The target was a CO dehydrogenase maturation factor from Halobacteriales.

Target sequence: MKLAITGKGGVGKSTLSAAIAQHIADQREVIAIDGDPDMNLAGTLDIERPAPITRETSLIEDRAGSSGGLLQMQPEVEDVLKDYSVPFGAAGRLVTIGPPEGGGTGCMCPENNFIRALVNQALDADDVIMDMEAGIEHLGRGTADDMDAMIVVIEPSRASIETAHQIQSLANDIGIDEIYGFLNKVRDEAEAELVREQADIPIIETFGYDEDVAAAGLQGTSPVEESEALRAVAVDVLDAVSE

Starting minibinder sequence: NFHIDFIKEIYEKLEEYVEEEDLEELKDIYETYKEAVEDSDDEEERTEIFIQYLYDLLDFMSENPKSKKDYNEAIDVMEEIQEKHQEALEELNQ

Co-folded model of the target and the binder:
């Protein structure tokens, strides 16, 4: 299963990403990729954050730069998933992309090429969870065929619904046709129905305000460990997209 | 100018890996870099323009290939032509 999880900032997408990734990691090998510049996934999994890839400017220049008029178009990245990842659960590994840095030259070109090669390498695995900020950054038509589905995390607000429509359009443009909504922070069924009427994306699951998730945030503990409801809805989401 | 010849060869070979709706963008990239090389008086600058062309094509192909297989084949073609360009650079420096 290869899932991209995205949405407007602050909607709780890293919480869902962590819950799904942890569930898979306890059963089989999974690669989790934190593609959000805020780098929150490690904290949500309650593990040490991997060194951000984009801050490894010497490595990026060495593997994806040019020398003597010859560009390294296919960077070697086989060691990167091992050397720059942190284990979680029984069989999970987390890689953190980091915010854009420009590869140490002020040009984004080597960084973009290196990150694409790294994502392509990761997508050779059987199970991949990509946690992405509002958009489809690091994905393209070249990687869309590898994705099984995209989940857009939506909260009941006009801004979040509009962002979801923008994400749907971008995803369709690169060939991702399996796109679903996860409605978070819903207060009741009437609110959920209003969102369903406004969203053009099929909502496969809903989740309310969860006191155990909120308390985990205040205590600095893992919401996945503290909330049975979160673990249960993560299984339901995974089952729904596997159909 | 051998830089222009290789820029054109890459453009022509990449057309088969790109959806019809994206061919105009590919052509615009080609025209931009062809003009940049034509306007340059410096060999080191022309070489850097060629490298920048390859970077922009990598970005374009990652977003616009017909398939993952076509993306991989396009990259192989670009590498093959880059090797010919490198050989021409080495001959110039002899």
């Amino acid at each position: 299963m290869k899932l991209a999880i995205t949405g407007k900032g602050g909607v709780g997408k890293s919480t869902l990403s962590a819950a799904i990734a942890q569930h898979i990691a306890d059963q089989r090998e999974v690669i989790a990729i934190d593609g959000d510049p805020d780098m929150n996934l490690a904290g949500t999994l309650d593990i040490e954050r991997p060194a951000p890839i984009t801050r490894e400017t010497s490595l990026i220049e060495d593997r994806a730069g040019s020398s003597g008029g010859l560009l390294q178009m296919q960077p070697e990245v086989e060691d990167v998933l091992k050397d720059y990842s942190v284990p979680f659960g029984a069989a999970g590994r987390l890689v953190t992309i980091g915010p854009p840095e420009g590869g140490g030259t002020g040009c984004m070109c080597p960084e973009n090429n290196f990150i694409r090669a790294l994502v392509n390498q990761a997508l050779d695995a059987d199970d991949v969870i990509m946690d992405m900020e509002a958009g489809i950054e690091h994905l393209g038509r070249g990687t869309a065929d590898d994705m099984d589905a995209m989940i857009v995390v939506i909260e009941p607000s006009r801004a979040s619904i509009e962002t979801a429509h923008q994400i749907q359009s971008l995803a369709n443009d690169i060939g991702i046709d399996e796109i679903y909504g996860f409605l978070n922070k819903v207060r009741d069924e009437a609110e959920a129905e209003l969102v369903r009427e406004q969203a053009d994306i099929p909502i496969i699951e809903t989740f309310g305000y969860d006191e155990d998730v909120a308390a985990a945030g205040l205590q600095g503990t893992s919401p996945v460990e503290e909330s049975e409801a979160l673990r249960a809805v993560a299984v339901d989401v995974l089952d729904a997209v596997s159909e | 100018n051998f830089h222009i010849d290789f820029i054109k060869e890459i453009y022509e070979k990449l057309e088969e890996y790109v959806e019809e709706e994206d061919l105009e963008e590919l052509k615009d990239i080609y025209e931009t870099y062809k003009e940049a090389v034509e306007d340059s008086d410096d060999e080191e600058e022309r070489t850097e323009i060629f490298i920048q062309y390859l970077y922009d094509l990598l970005d374009f192909m990652s977003e616009n290939p017909k398939s993952k297989k076509d993306y991989n084949e396009a990259i192989d073609v670009m590498e093959e032509i880059q090797e010919k360009h490198q050989e021409a650079l080495e001959e110039l420096n002899q």

Nothing was measured in a lab, so every structure and outcome below is a computational prediction.

The first candidate carried L54T, Y55F and N64Q, and was predicted to bind far worse than the starting design. In the binder's third helix, Leu54 had packed against target Leu71 and Met73, while Tyr55 lay on target Leu71, Cys109 and Pro110 and hydrogen-bonded to the Ala64 backbone. No reliable pose emerged, leaving the cause unresolved.

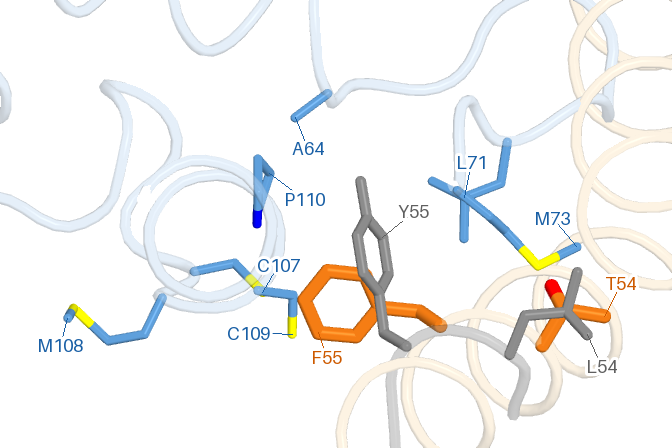
Y55F and L54T laid onto the earlier pose near target Leu71, Met73 and Cys109, with old side chains gray, new ones orange and target residues blue. Here and below, any dashes link polar atoms that lie close in one sampled model; the text follows the consensus of the predictions, so the two can differ.

With Y71S, E79N and Q82W in the fourth helix, predicted affinity fell sharply. Binder Glu79 had hydrogen-bonded to target Gln74, and binder Gln82 to the target's Leu71 backbone. Shortening one and enlarging the other may have spoiled that fit, but the model could not place the binder with confidence.

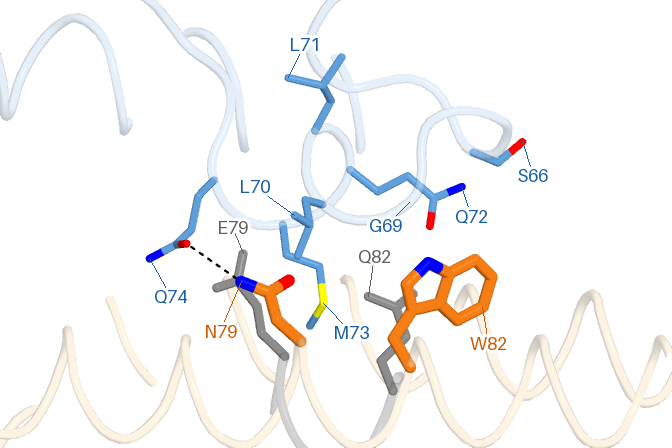
Q82W and E79N near target Leu71, Met73 and Gln74.

The candidate with D22L, E63D and E79P was a weaker predicted binder. Binder Leu22 lost the salt bridge to target Arg141, and Pro79 still touched target Met73 but no longer held Gln74. Proline may also have strained the helix.

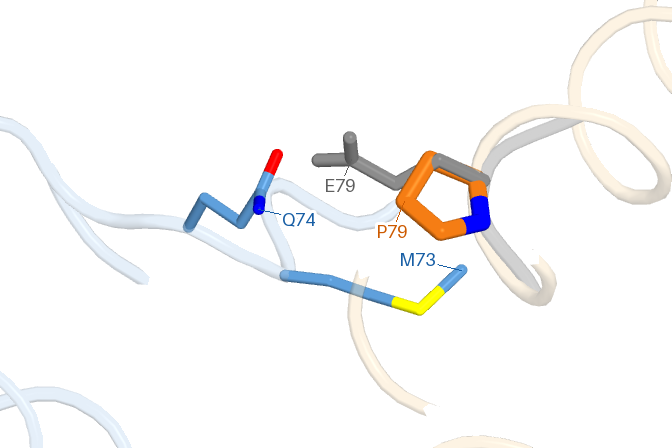
E79P beside target Met73 and Gln74.

With Y55M and P65V, computed affinity rose, and this candidate became the parent sequence. Binder Met55 gave up the bond to target Ala64 but kept the packing on Leu71, Cys109 and Pro110, a nonpolar patch that may suit a flexible side chain. Val65, in a binder loop, only grazed target Arg141.

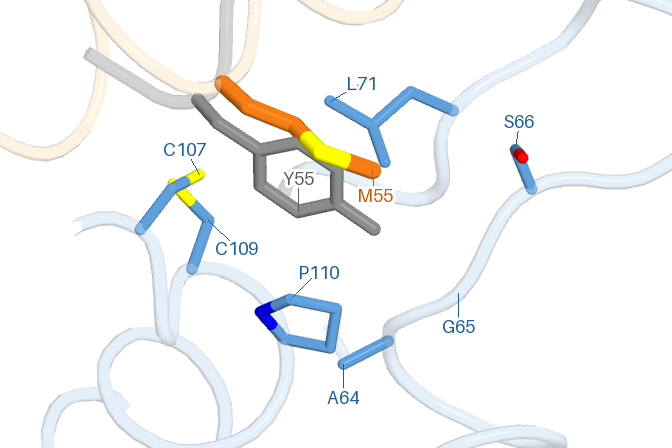
Y55M near target Ala64, Leu71, Cys109 and Pro110.

Together, I51L, D56N and D59S reduced predicted binding. Binder Ile51 had rested on target Gly69, Leu70 and Leu71, whereas leucine hardly reached that loop. Binder Ser59, short and neutral, lost the salt bridge to target Arg116. Either loss could have contributed.

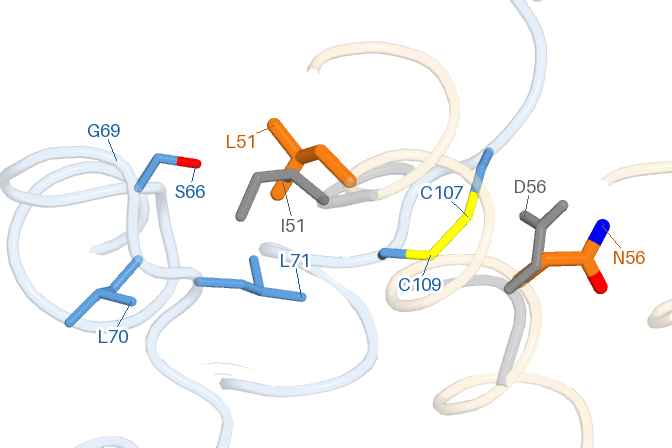
I51L and D56N near target Gly69, Leu70, Leu71 and Cys109.

Modelled engagement of the target by the I51H and S62L candidate waned. Binder His51 traded nonpolar packing for a hydrogen bond to the target's Gly69 backbone. Binder Leu62 lay against target Arg116 without serine's hydrogen bond, though its backbone bonded to Arg141 and Gly142. The salt bridge from binder Asp59 also disappeared.

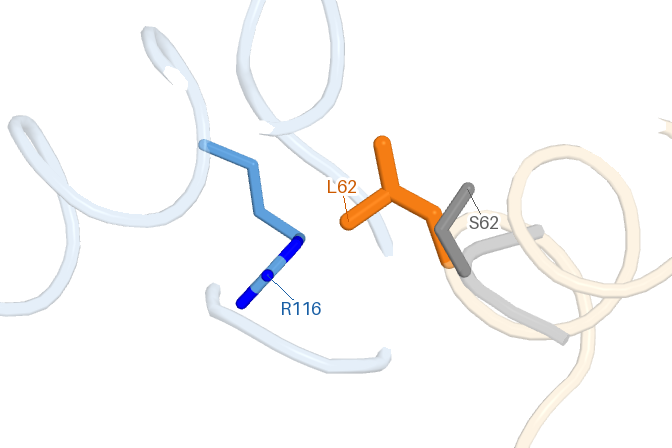
S62L beside target Arg116.

The D22N and L89P candidate was predicted to bind about as well as the parent sequence, which was retained. Binder Asp22 by then had no lasting contact, and Leu89 only brushed target Gly69, so there was probably little to lose.

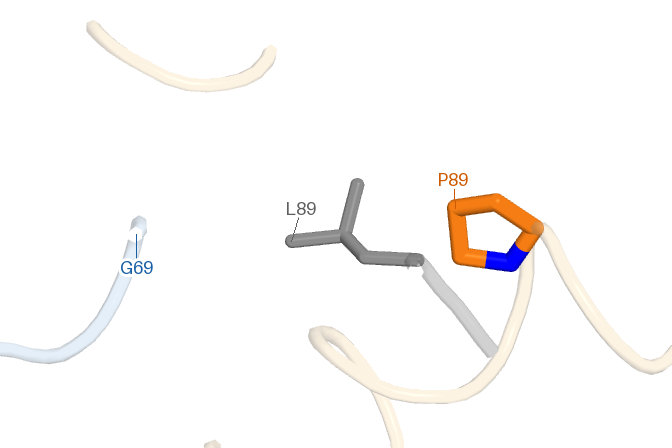
L89P near target Gly69.

When L54N, D76Y and Q82R were introduced, predicted affinity dropped steeply. They replaced binder side chains that had packed on target Leu71, hydrogen-bonded to Gln74 and bonded to the Leu71 backbone, respectively. Without a dependable pose, their effects could not be separated.

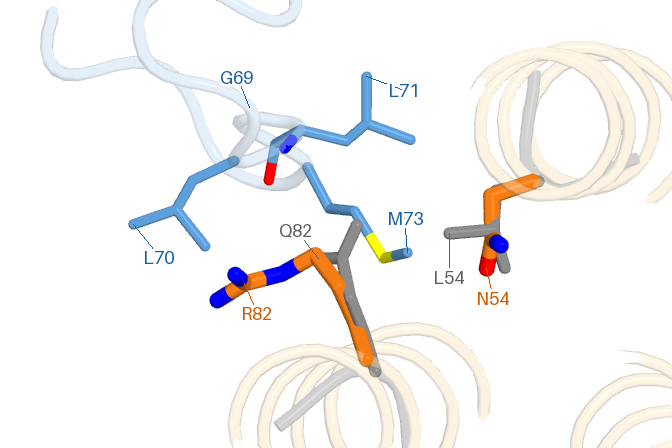
Q82R and L54N near target Leu70, Leu71 and Met73.

The M55Y and E63S candidate was a weaker binder in the model. Binder Tyr55 recovered its bond to target Ala64, while residue 63 remained marginal. Binder Ser62 lost its bond to target Arg116, but that had also happened with D22N and L89P at no evident cost, so the contacts offered no clear explanation.

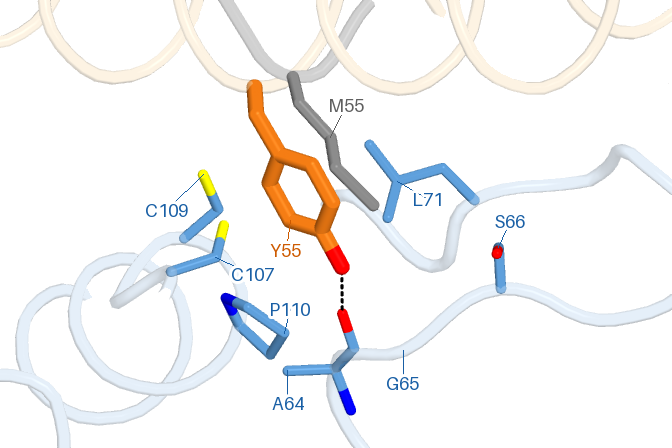
M55Y near target Ala64, Leu71, Cys109 and Pro110.

With V65I and I75A, computed affinity stayed about level, and neither was kept. Binder Ala75 still touched target Gln74, suggesting that bulk was unnecessary there. Binder Ile51 slipped off the target's Gly69–Leu71 loop, perhaps offset by a new salt bridge from binder Lys68 to target Asp124.

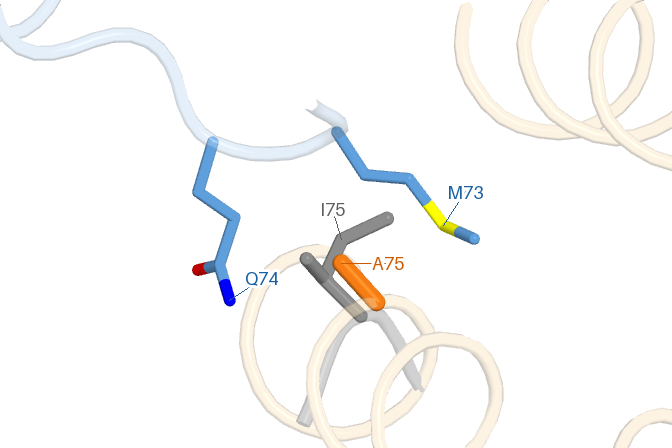
I75A near target Met73 and Gln74.

Combining N64E, K68A and M78F greatly reduced predicted binding. Lys68, early in the binder's fourth helix, had packed on target Gly142 and Asp145 and formed a salt bridge with Asp146, whereas alanine merely grazed Gly142. Binder Phe78 still met target Met73. Losing the positive charge beside an acidic patch was the likeliest cause, though it was not isolated.

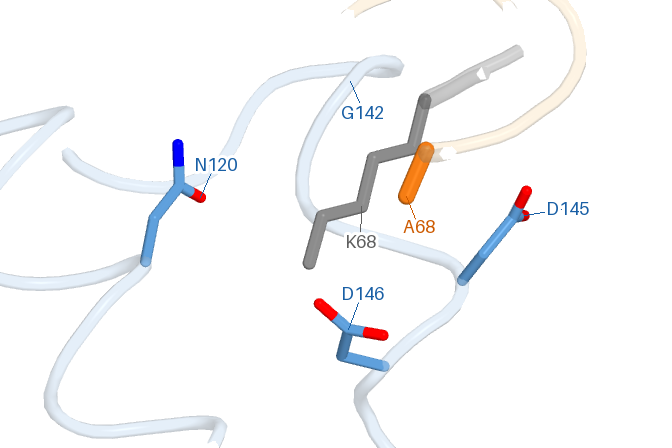
K68A near target Gly142, Asp145 and Asp146.

Modelled engagement by the L54Y, D56K and L89M candidate was essentially unchanged, and the parent sequence stood. Binder Tyr54 packed on target Met73 instead of Leu71, suggesting that another large, mostly nonpolar side chain could serve. The other new residues made no lasting contact.

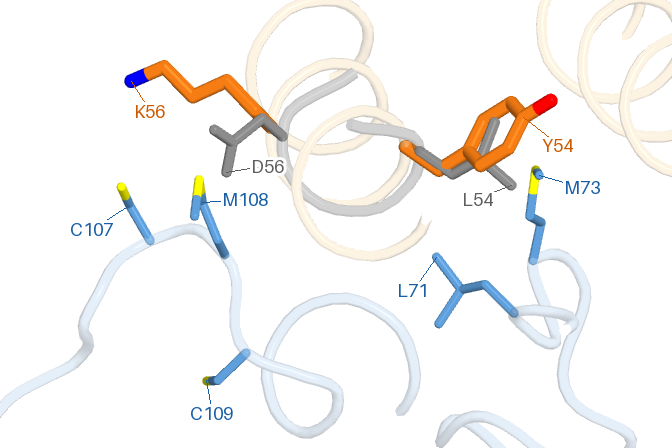
L54Y and D56K near target Leu71, Met73 and Cys109.

The M55Y and D70A candidate was predicted to bind less well. Binder Tyr55 again bonded to target Ala64 and also touched Cys107, while residue 70 stayed clear of the target. Both returns to tyrosine had now fared worse alongside peripheral substitutions, which pointed to a preference for methionine that the contacts did not explain.

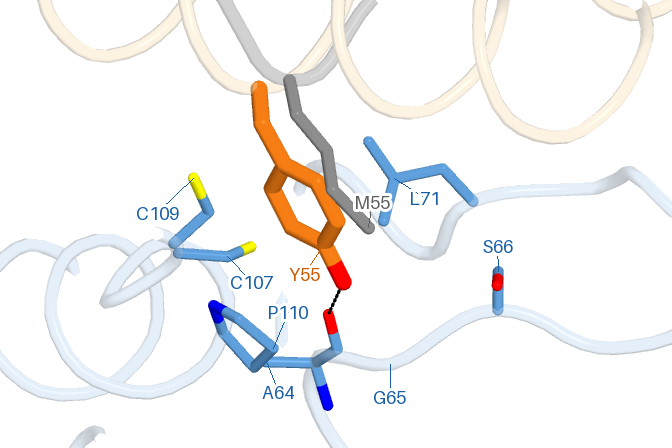
M55Y near target Ala64, Leu71, Cys107 and Cys109.

When T47V, D59E and V65A went in, predicted affinity rose, making this the parent sequence. Binder Glu59 kept the salt bridge to target Arg116 and added a hydrogen bond to Asn112, plausibly through its longer reach. Binder residues 47 and 65 remained marginal, although their contribution could not be excluded.

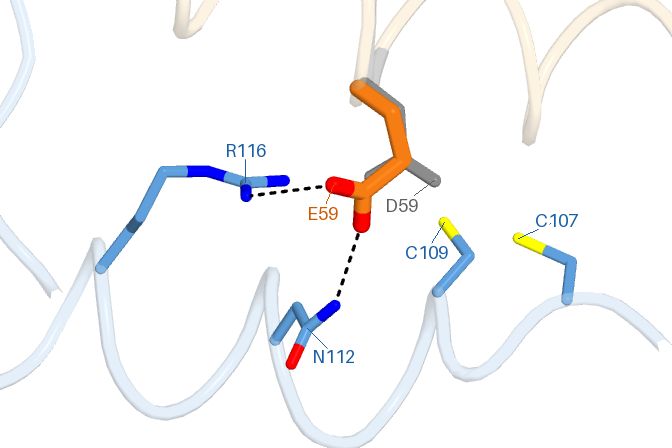
D59E near target Asn112 and Arg116.

The L54K, D76K and Q82E candidate was a poorer predicted binder. Binder Lys54 kept touching target Leu71 and bonded to the Gly69 backbone, but Lys76 lost the bond to target Gln74. Binder Glu82 kept its backbone bond to target Leu71 while losing packing on Leu71 and Met73. Charges may have been unwelcome beside this nonpolar loop.

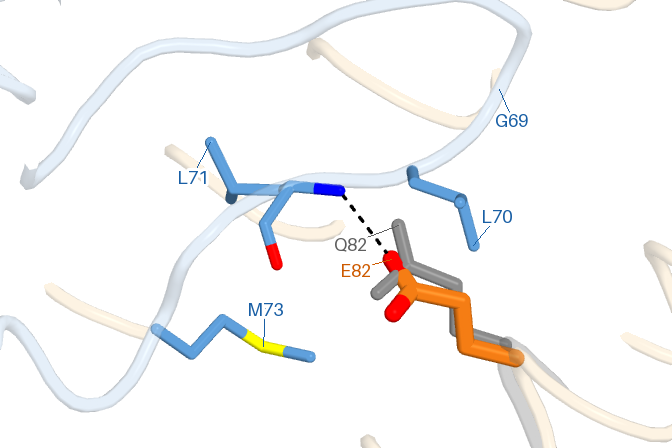
Q82E near target Leu70, Leu71 and Met73.

With S62F, S67G and Q86H, computed affinity rose, and all were carried into the parent sequence. Binder Ser62 had bonded to and packed on target Arg116. Phe62 kept that packing, spread across His138, Leu139, Gly140, Gly142 and Thr143, and made a backbone bond with Arg141. The ring apparently covered surface that serine and leucine had not, although it was never tested alone. Binder His86 preserved glutamine's contacts with target Gly68 and Leu70, and Gly67 stayed peripheral.

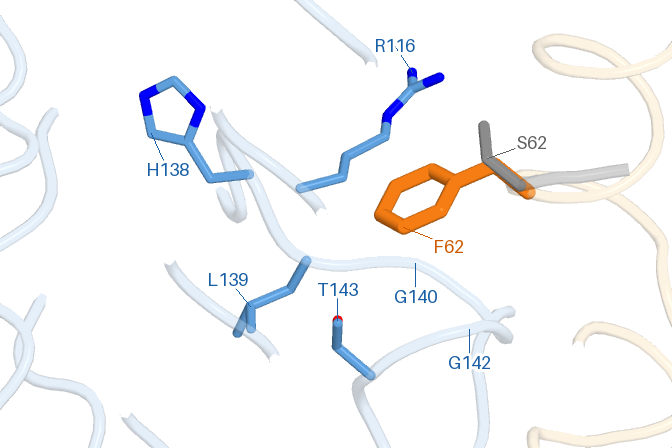
S62F among target Arg116, His138, Leu139, Gly140, Gly142 and Thr143.

Together, L54K, L58M and E59W reduced predicted binding. Binder Trp59 packed on target Gly106, Cys107 and Met108 but abandoned Asn112 and Arg116, suggesting that packing was a poor exchange for those polar bonds. Binder Met58 added contact with target Met108, and Lys54 again put a charge beside Leu71.

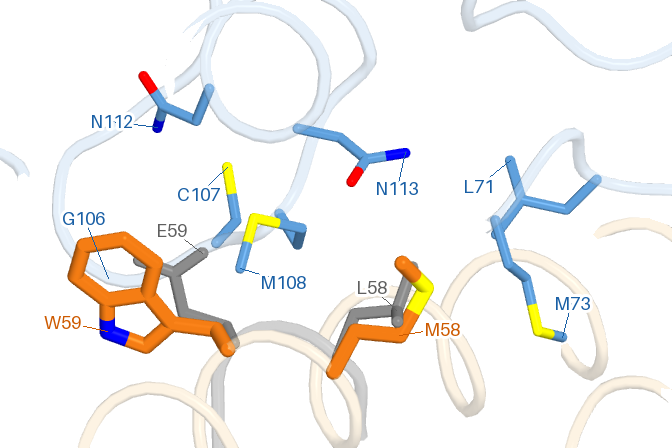
L58M and E59W near target Met73, Cys107, Met108 and Asn112.

The best design was the candidate that introduced S62F, S67G and Q86H, which also carried T47V, Y55M, D59E and P65A relative to the start. It was predicted to bind far better than the starting design, with a confidently modelled interface.

Final sequence: NFHIDFIKEIYEKLEEYVEEEDLEELKDIYETYKEAVEDSDDEEERVEIFIQYLMDLLEFMFENAKGKKDYNEAIDVMEEIQEKHHEALEELNQ

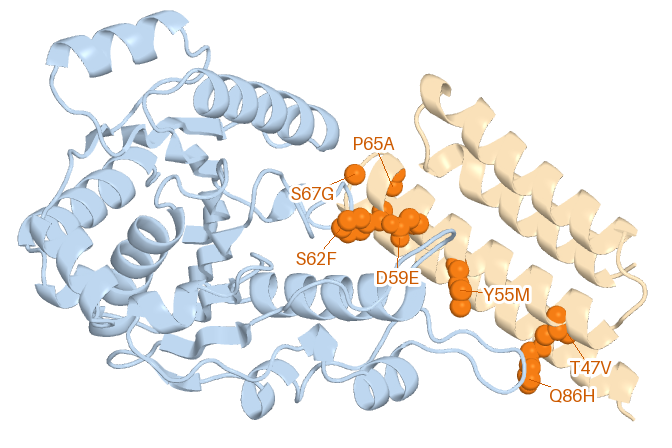
The final complex, with the target pale blue, the binder pale orange and side chains differing from the start as orange spheres.

The predictions favored a binder whose third and fourth helices covered the target's Leu70, Leu71 and Met73 with nonpolar side chains: Ile51, Leu54, Leu58, Met78 and a methionine at 55 that also reached target Cys109. They favored glutamate at binder position 59 for target Asn112 and Arg116, phenylalanine at 62 against the target's His138–Thr143 loop, and lysine at 68 for target Asp145 and Asp146. On the fourth helix, binder Asp76 and Glu79 hydrogen-bonded to target Gln74, while Gln82 and His86 bonded to the target backbone at Leu71 and Gly68.

Since substitutions always came in groups, what to avoid was less certain. The predictions disfavored candidates with small polar or charged residues at binder position 54, aromatic rings at 55, no acid at 59 or no lysine at 68, and those replacing Ile51, Asp76, Glu79 or Gln82.